# An antibody Fv against a DUF6898 domain-containing protein from Devosiaceae

Target sequence: MGEILYEFAQLGQQMRVSAIDTETNVEVVILAPVTATRLQMQNVAGAKLRRTLEKRSQNQTAATKSSGRYA

Starting Fv, numbered sequentially along each chain: VH: QVQLQESGPGLVKPSETLSLTCTVSGGSISSGLWSWIRQPPGKGLEWIGYIFAEGFTEYNPSLKSRVTISVDTAKNQFSLNLNSVTAADTAVYYCARLSEGIRVRTGGLDEGAVWGQGTPVTVSS VL: DIVMTQSPLSLPVTPGEPASMSCRSSQSLVDGSGYTFLDWYLQKPGQSPQLLIYLASNRASGVSDRFSGSGSGTNFTLKISRVEAEDVGVYYCMQLFQLPFTFGPGTKVDIK

Predicted complex (target, then binder):
Amino acid sequence: MGEILYEFAQLGQQMRVSAIDTETNVEVVILAPVTATRLQMQNVAGAKLRRTLEKRSQNQTAATKSSGRYA
Amino acid sequence: QVQLQESGPGLVKPSETLSLTCTVSGGSISSGLWSWIRQPPGKGLEWIGYIFAEGFTEYNPSLKSRVTISVDTAKNQFSLNLNSVTAADTAVYYCARLSEGIRVRTGGLDEGAVWGQGTPVTVSS
Amino acid sequence: DIVMTQSPLSLPVTPGEPASMSCRSSQSLVDGSGYTFLDWYLQKPGQSPQLLIYLASNRASGVSDRFSGSGSGTNFTLKISRVEAEDVGVYYCMQLFQLPFTFGPGTKVDIK
């Protein structure tokens, strides 16, 4: 797992939060209340990303990864 | 693939506390908004409240003085406590993750809304 | 609270023909970015609600393209291009724009 990029967009009374693993380019999205802190939003989005990456790793050949930056 | 299942007693005496638990499988409770909704017999749907993460709750003002929603991350569960029940609280109670409303890009489709099957609760002496 | 209303409350349908129903909100459901926070649900007899449409016009994953949603502001429409027997149930609209989240009273769809 590489660096994680977080993106925030307000959509109505909710915040769309994405977490992107720069190594694999896997992206997950959560919705959060606009009253939540940025830290809590990142924690929840990051946890979802880690679970998603673990699931993908269990289904893939273990190999050295090399990936460019994504943004 | 995410599934929700309500559990708890189907009969509660007036003035007592209704306690229900929702077990989440096929996904982590640490993502999304987790709601309780109820439907009285033959009537429409009423949103009770939600929990986001372990500390961010919002409740329907009609119930706020009597309701608490909590989460147990280790068991992947969230719970409803509704105090001081009356016959008006008789309903089918649902747990749900409401729609996220946004298209998920590359890497898979995000789920829309997911609801439990519902658990009927009767308030009767 | 945002009050949601639906019409008709009862909608008899014939299989193979189109059907249409409406939902209205007491205030606009459109945010500053132009998204409309209106969902449609179907509750089949004896089942929990299932999401059909989110953000007024987007079909949820796995929902037949016979269903379409439209509308903005305060007036919304759900259409079924060709009714099938499995479409029987109560259709609810729900707003997610403002707390508390609220549902319409439902449109009951039955086969004639």

All structures and binding effects described here are computational predictions, not measurements.

## The heavy-chain loops and their VL partners

The variant combining VH L33I in CDR-H1 with VL D31N in CDR-L1 had a lower estimated affinity than the starting baseline. One swap moved a side-chain branch and the other removed a negative charge. Neither design settled into a reliable pose, so contacts could not explain the difference.

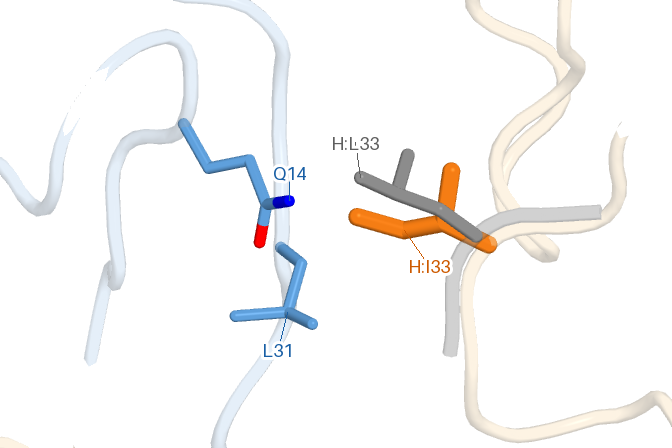
VH L33I near target Gln14 and Leu31, with the old side chain gray, the new one orange and target residues blue. The close-ups each come from a single predicted structure, whose polar contacts are dashed; a bond that most other predictions lack is treated as absent in the text.

VH F52M in CDR-H2 seemed to diminish predicted affinity. A flexible chain replaced a flat aromatic ring, but the pose remained uncertain and Phe52 stayed.

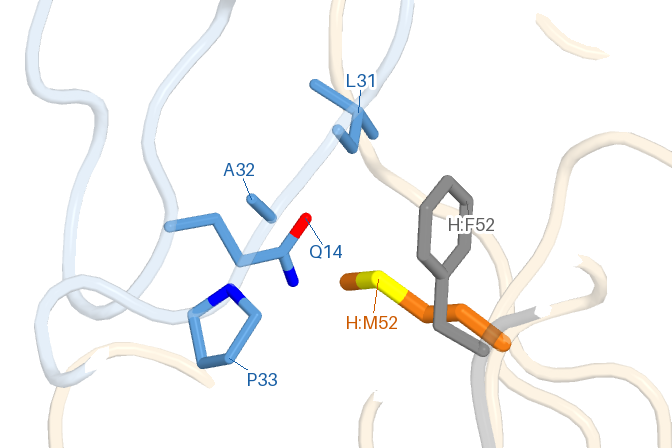
VH F52M near target Gln14, Leu31, Ala32 and Pro33.

With VH S99G in CDR-H3, the Fv was predicted to bind far more tightly. A defined pose emerged, in which Gly99 formed a backbone-to-backbone hydrogen bond with Leu31 on a target strand. Glycine has no side chain and allows unusual backbone angles, which probably let the loop lie against that strand. This became the baseline.

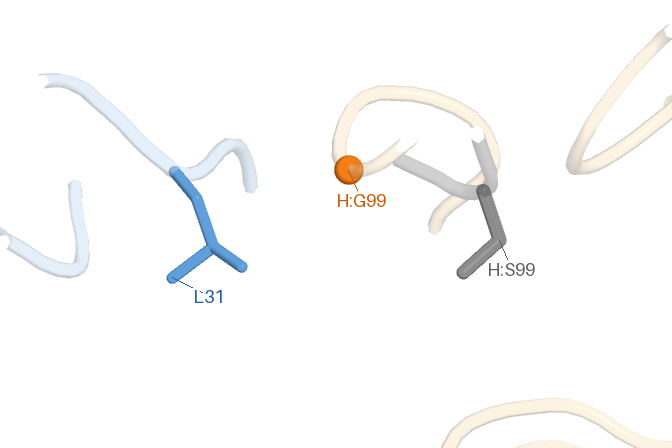
VH S99G beside target Leu31.

Pairing VH L33F with VL L96F in CDR-L3 gave an estimated affinity far below the baseline's. Both leucines had rested against target Leu31, and VL Leu96 had also made a backbone hydrogen bond to target Gln14. The variant had no dependable pose. Two larger rings may have crowded the space around Leu31, though neither could be blamed individually.

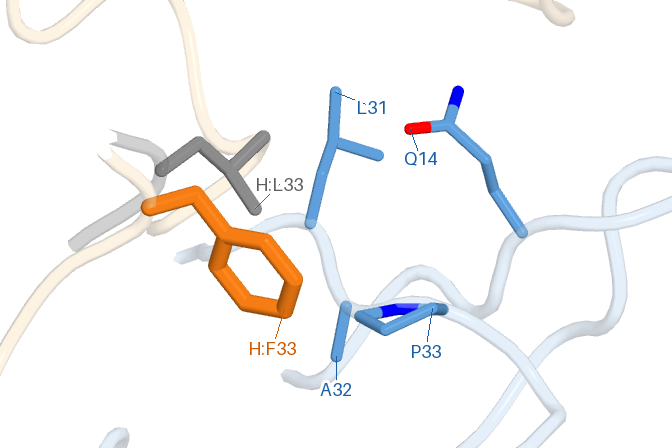
VH L33F near target Gln14, Leu31, Ala32 and Pro33.

## The light chain at target Gln14 and Arg16

VL F101L in CDR-L3 appeared to cut predicted affinity sharply. Phe101 had lain against target Gln14, and with the smaller leucine the Fv could no longer be placed with confidence.

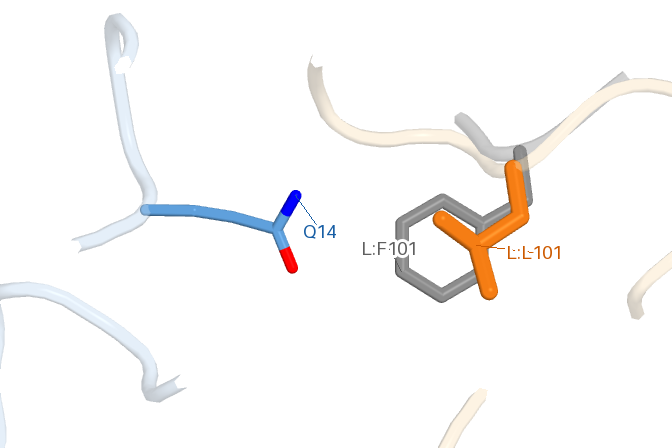
VL F101L beside target Gln14.

With VL F101A, too, the Fv was expected to bind far more loosely. Trimming the side chain to a methyl group again left the pose unresolved. This baseline seemed to rely on the ring, perhaps to cover Gln14 or to support the neighboring loops.

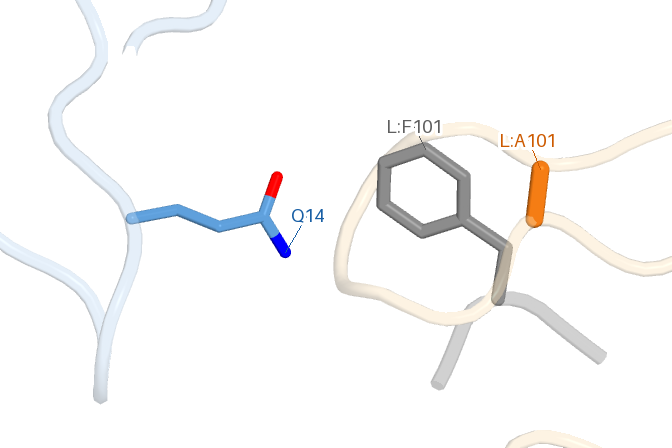
VL F101A beside target Gln14.

The affinity of the VL S33N variant was estimated to be far lower than the baseline's. Ser33 in CDR-L1 had hydrogen-bonded to target Arg16, and the variant lacked a clear pose. Asparagine can also accept a hydrogen bond from arginine, so simple chemistry did not account for the drop.

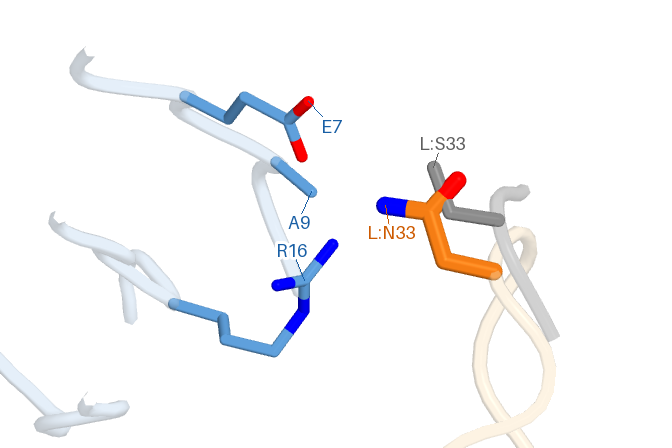
VL S33N near target Glu7, Ala9 and Arg16.

## CDR-H2 and CDR-H3 around the target helices

VH F52Y together with VH D110Y seemed to diminish predicted affinity greatly. Phe52 had nestled among target Ala32, Pro33, Ala36 and Val44, whereas Tyr52 kept only Val44. In CDR-H3, Asp110 had formed a salt bridge with target Lys48, while Tyr110 found no stable partner.

The pose shifted, taking VH Leu33 off target Leu31 and bringing VH Arg97 near the similarly charged target Lys55. New contacts, including a hydrogen bond from VH Tyr50 to the Leu31 backbone, apparently did not compensate. A hydroxyl in a nonpolar patch and a lost charge pair were both plausible causes.

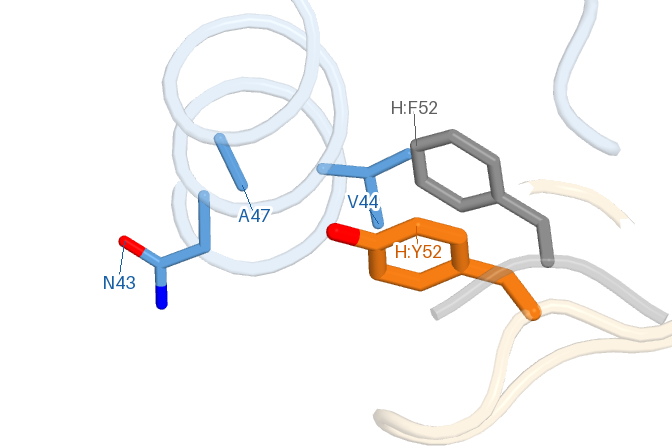
VH F52Y near target Asn43, Val44 and Ala47.

With VH E58N in CDR-H2, the Fv was predicted to bind more tightly. Glu58 had only grazed target Gln13, Pro33 and Thr35, and Asn58 grazed the first two. Elsewhere, VL Tyr35 gained contact with target Glu27, while VH Glu111 lost a salt bridge to target Lys55. A shorter, neutral side chain may have suited this uncharged edge, though the contacts gave no clear reason. Asn58 joined the baseline.

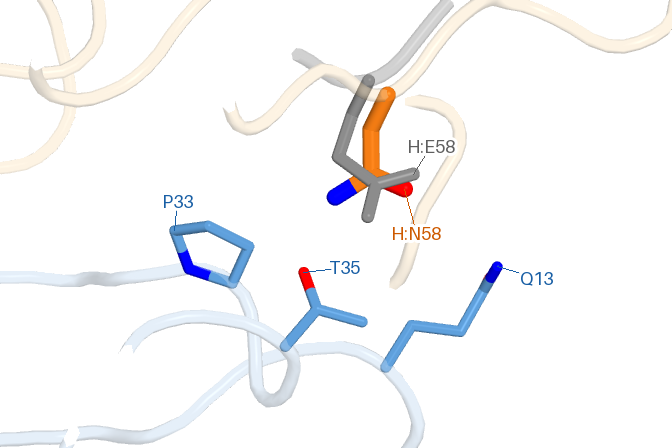
VH E58N near target Gln13, Pro33 and Thr35.

The variant carrying VH G99L and VH L109Y had a far lower estimated affinity than the baseline. Gly99 had bonded to the backbone of target Leu31, and Leu109 had leaned on target Arg56. No trustworthy pose remained. Restoring a side chain at 99 was a likely cause, given the earlier result with serine, but the tyrosine may have contributed.

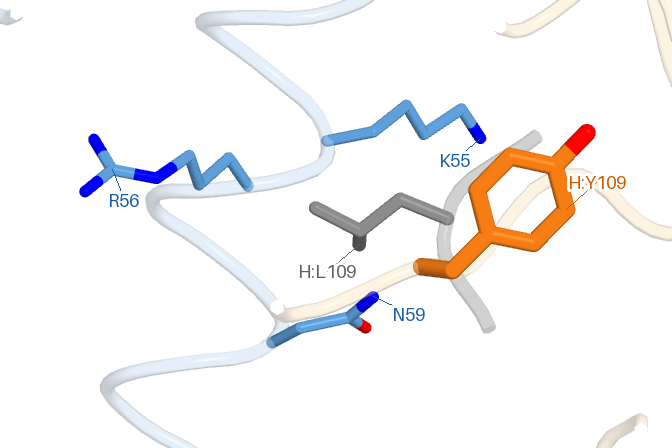
VH L109Y near target Lys55, Arg56 and Asn59.

## Aromatic contacts and the rim of the interface

VL F101L, now on the Asn58 baseline, again appeared to reduce predicted affinity steeply. This time a pose held, with Leu101 only brushing target Gln14, where the ring had sat firmly. New contacts formed from VH Phe52 to target Ile30, VH Ala53 to target Gln40 and VL Asp31 to target Arg16, yet Phe101 remained the preferred residue.

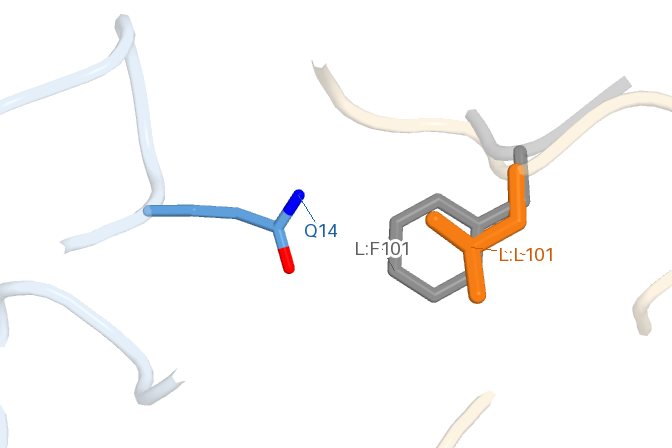
VL F101L beside target Gln14.

With VH L33V and VL Y35R, the Fv was expected to bind far more loosely. VH Leu33 had touched target Leu31. VL Tyr35, in CDR-L1, had spanned target Arg16, Glu27 and Val29 and hydrogen-bonded to Ser18 and Glu27. The variant's pose was indeterminate. Valine may have been too short, or the new arginine may have been repelled by Arg16.

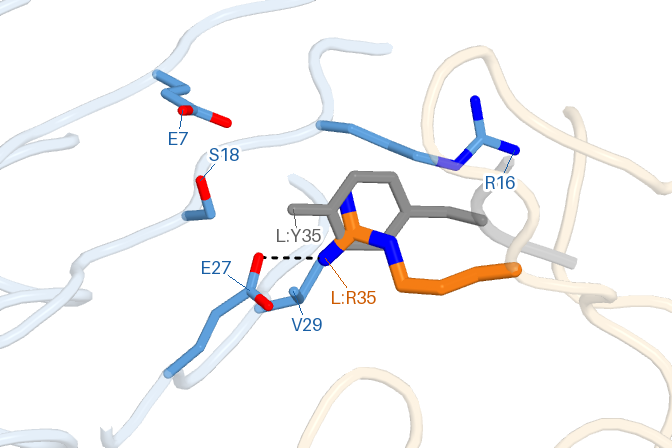
VL Y35R near target Glu7, Arg16, Ser18, Glu27 and Val29.

The variant joining VH E54G with VL F101L had a higher estimated affinity than the baseline. Glu54 in CDR-H2 had lacked a lasting target contact, and Gly54 lightly touched target Gln40. Leu101 again only skimmed target Gln14, and VH Phe52 again reached target Ile30.

Since F101L alone had fared badly on this same baseline, the gain seemed to require E54G, perhaps through a more pliable loop or the removal of an unpaired charge. E54G was not tried alone, so the swaps may have cooperated. Both entered the baseline.

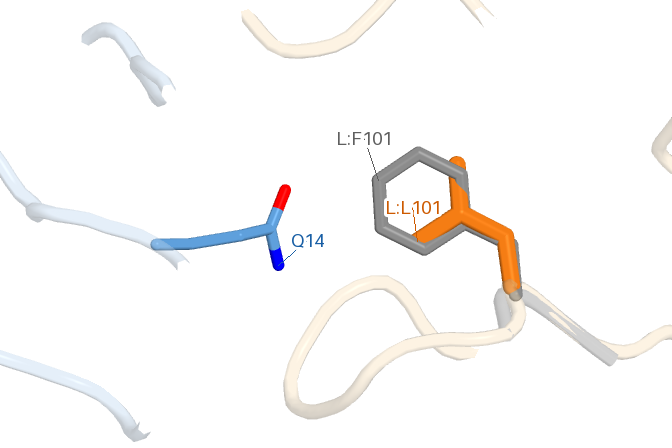
VL F101L, from the variant with VH E54G, beside target Gln14.

VL S33N on this new baseline seemed to leave predicted affinity intact. Asn33 kept serine's hydrogen bond to target Arg16 and also lay against that side chain, while VH Leu109 gained a backbone hydrogen bond to target Lys55. Ser33 was retained. The contrast with the earlier S33N variant showed how much a swap's effect could depend on the rest of the binder.

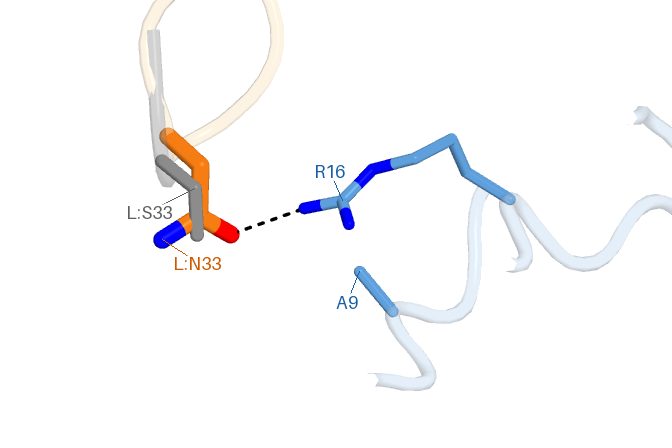
VL S33N near target Ala9 and Arg16.

With VH A53P in CDR-H2, the Fv was predicted to bind about as well as the baseline. Ala53 had made glancing contact with target Gln40 and Val44. Proline sat more snugly on Val44, but VH Phe56 lost Gln40. These changes may have cancelled, and Ala53 stayed.

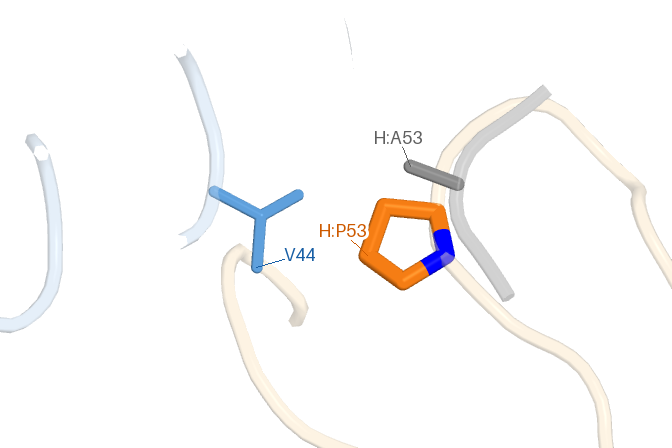
VH A53P beside target Val44.

## Around target Ile30, Leu31 and Pro33

The VL L96F variant's affinity was estimated to be lower than the baseline's. Phe96 preserved both the backbone hydrogen bond to target Gln14 and the contact with target Leu31, but VH Ser31 lost its hydrogen bond to target Arg51. The bulkier ring may have nudged the complex, consistent with the earlier double swap containing it.

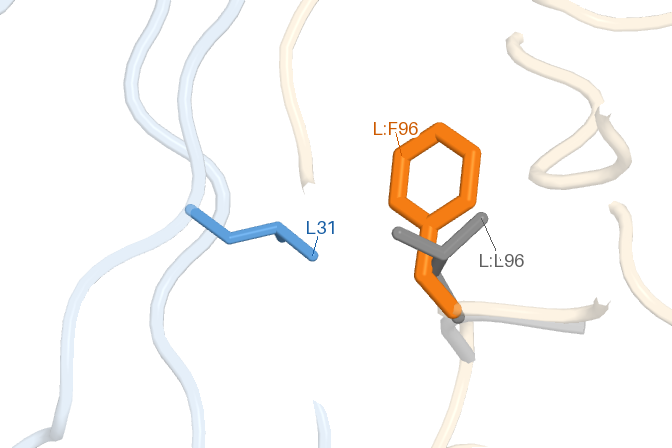
VL L96F beside target Leu31.

VH E100G in CDR-H3 seemed to diminish predicted affinity severely. Glu100 had lain along target Ile30 and Lys48 and formed a salt bridge with the lysine. Gly100 only brushed target Ile30 and Leu31, and VH Arg103 lost its packing against target Glu27. Unlike position 99, this position apparently needed a side chain, for its reach, its charge or both.

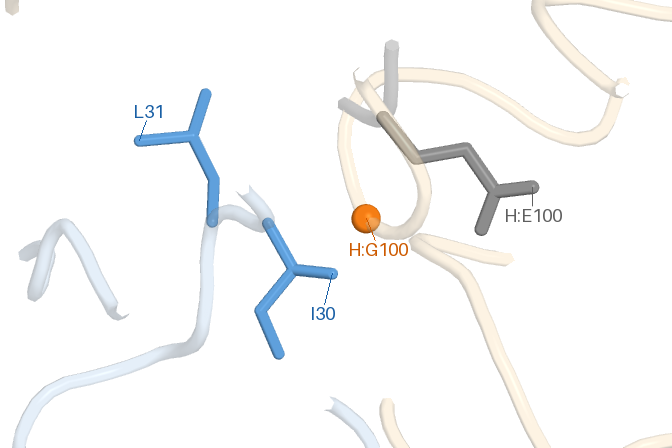
VH E100G near target Ile30 and Leu31.

With VH F56K and VH E100L, the Fv was predicted to bind far more loosely. In CDR-H2, Lys56 kept the ring's contacts with target Pro33, Thr35 and Ala36 but lost Gln40. Leu100 covered target Val29, Ile30 and Leu31 and made a backbone hydrogen bond to Lys48, but could not form the salt bridge. That loss was shared with E100G, suggesting that the charge mattered, though placing lysine on a largely nonpolar patch may also have hurt.

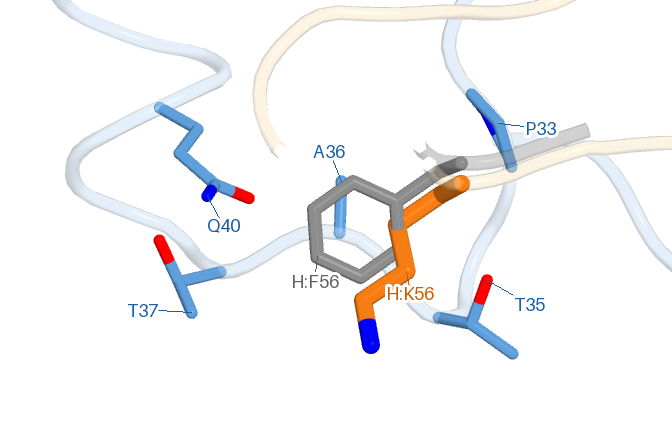
VH F56K near target Pro33, Thr35, Ala36, Thr37 and Gln40.

## What the target asks of a binder

The best design carried VH E54G, E58N and S99G with VL F101L. Its predicted binding was far better than that of the starting Fv, and its interface was modelled with moderate confidence.

Final sequence: VH: QVQLQESGPGLVKPSETLSLTCTVSGGSISSGLWSWIRQPPGKGLEWIGYIFAGGFTNYNPSLKSRVTISVDTAKNQFSLNLNSVTAADTAVYYCARLGEGIRVRTGGLDEGAVWGQGTPVTVSS VL: DIVMTQSPLSLPVTPGEPASMSCRSSQSLVDGSGYTFLDWYLQKPGQSPQLLIYLASNRASGVSDRFSGSGSGTNFTLKISRVEAEDVGVYYCMQLFQLPLTFGPGTKVDIK

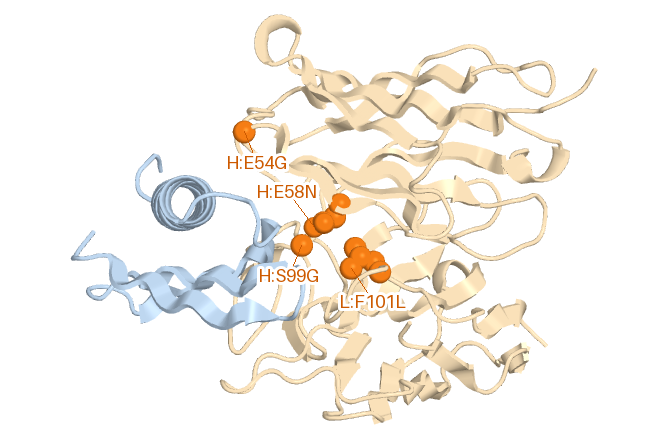
The final complex, with the target pale blue, the binder pale orange and side chains that differ from the start as orange spheres.

The predictions favored a CDR-H3 that ran along the target strand, with VH Gly99, Gly101 and Arg103 bonding backbone to backbone with target Leu31, Val29 and Glu27. Glycine at VH 99 gave the largest single-swap gain. Acidic VH Glu100 and Asp110 paired with target Lys48, and every variant that removed either was predicted to bind far worse.

The favored nonpolar contacts were leucines at VH 33 and VL 96 on target Leu31, and phenylalanines at VH 52 and 56 over the patch around target Pro33, Ala36 and Gln40. Target Arg16 was met by acidic VL Asp31, small polar VL Ser33 and aromatic VL Tyr35. Several of these were changed only in pairs, so their individual weights remained uncertain.

At the rim, the predictions preferred small, neutral residues to glutamate at VH 54 and 58. They argued against side chains at VH 99, extra bulk around target Leu31, loss of the acids facing target Lys48, and shrinking VL Phe101 unless VH Gly54 came with it.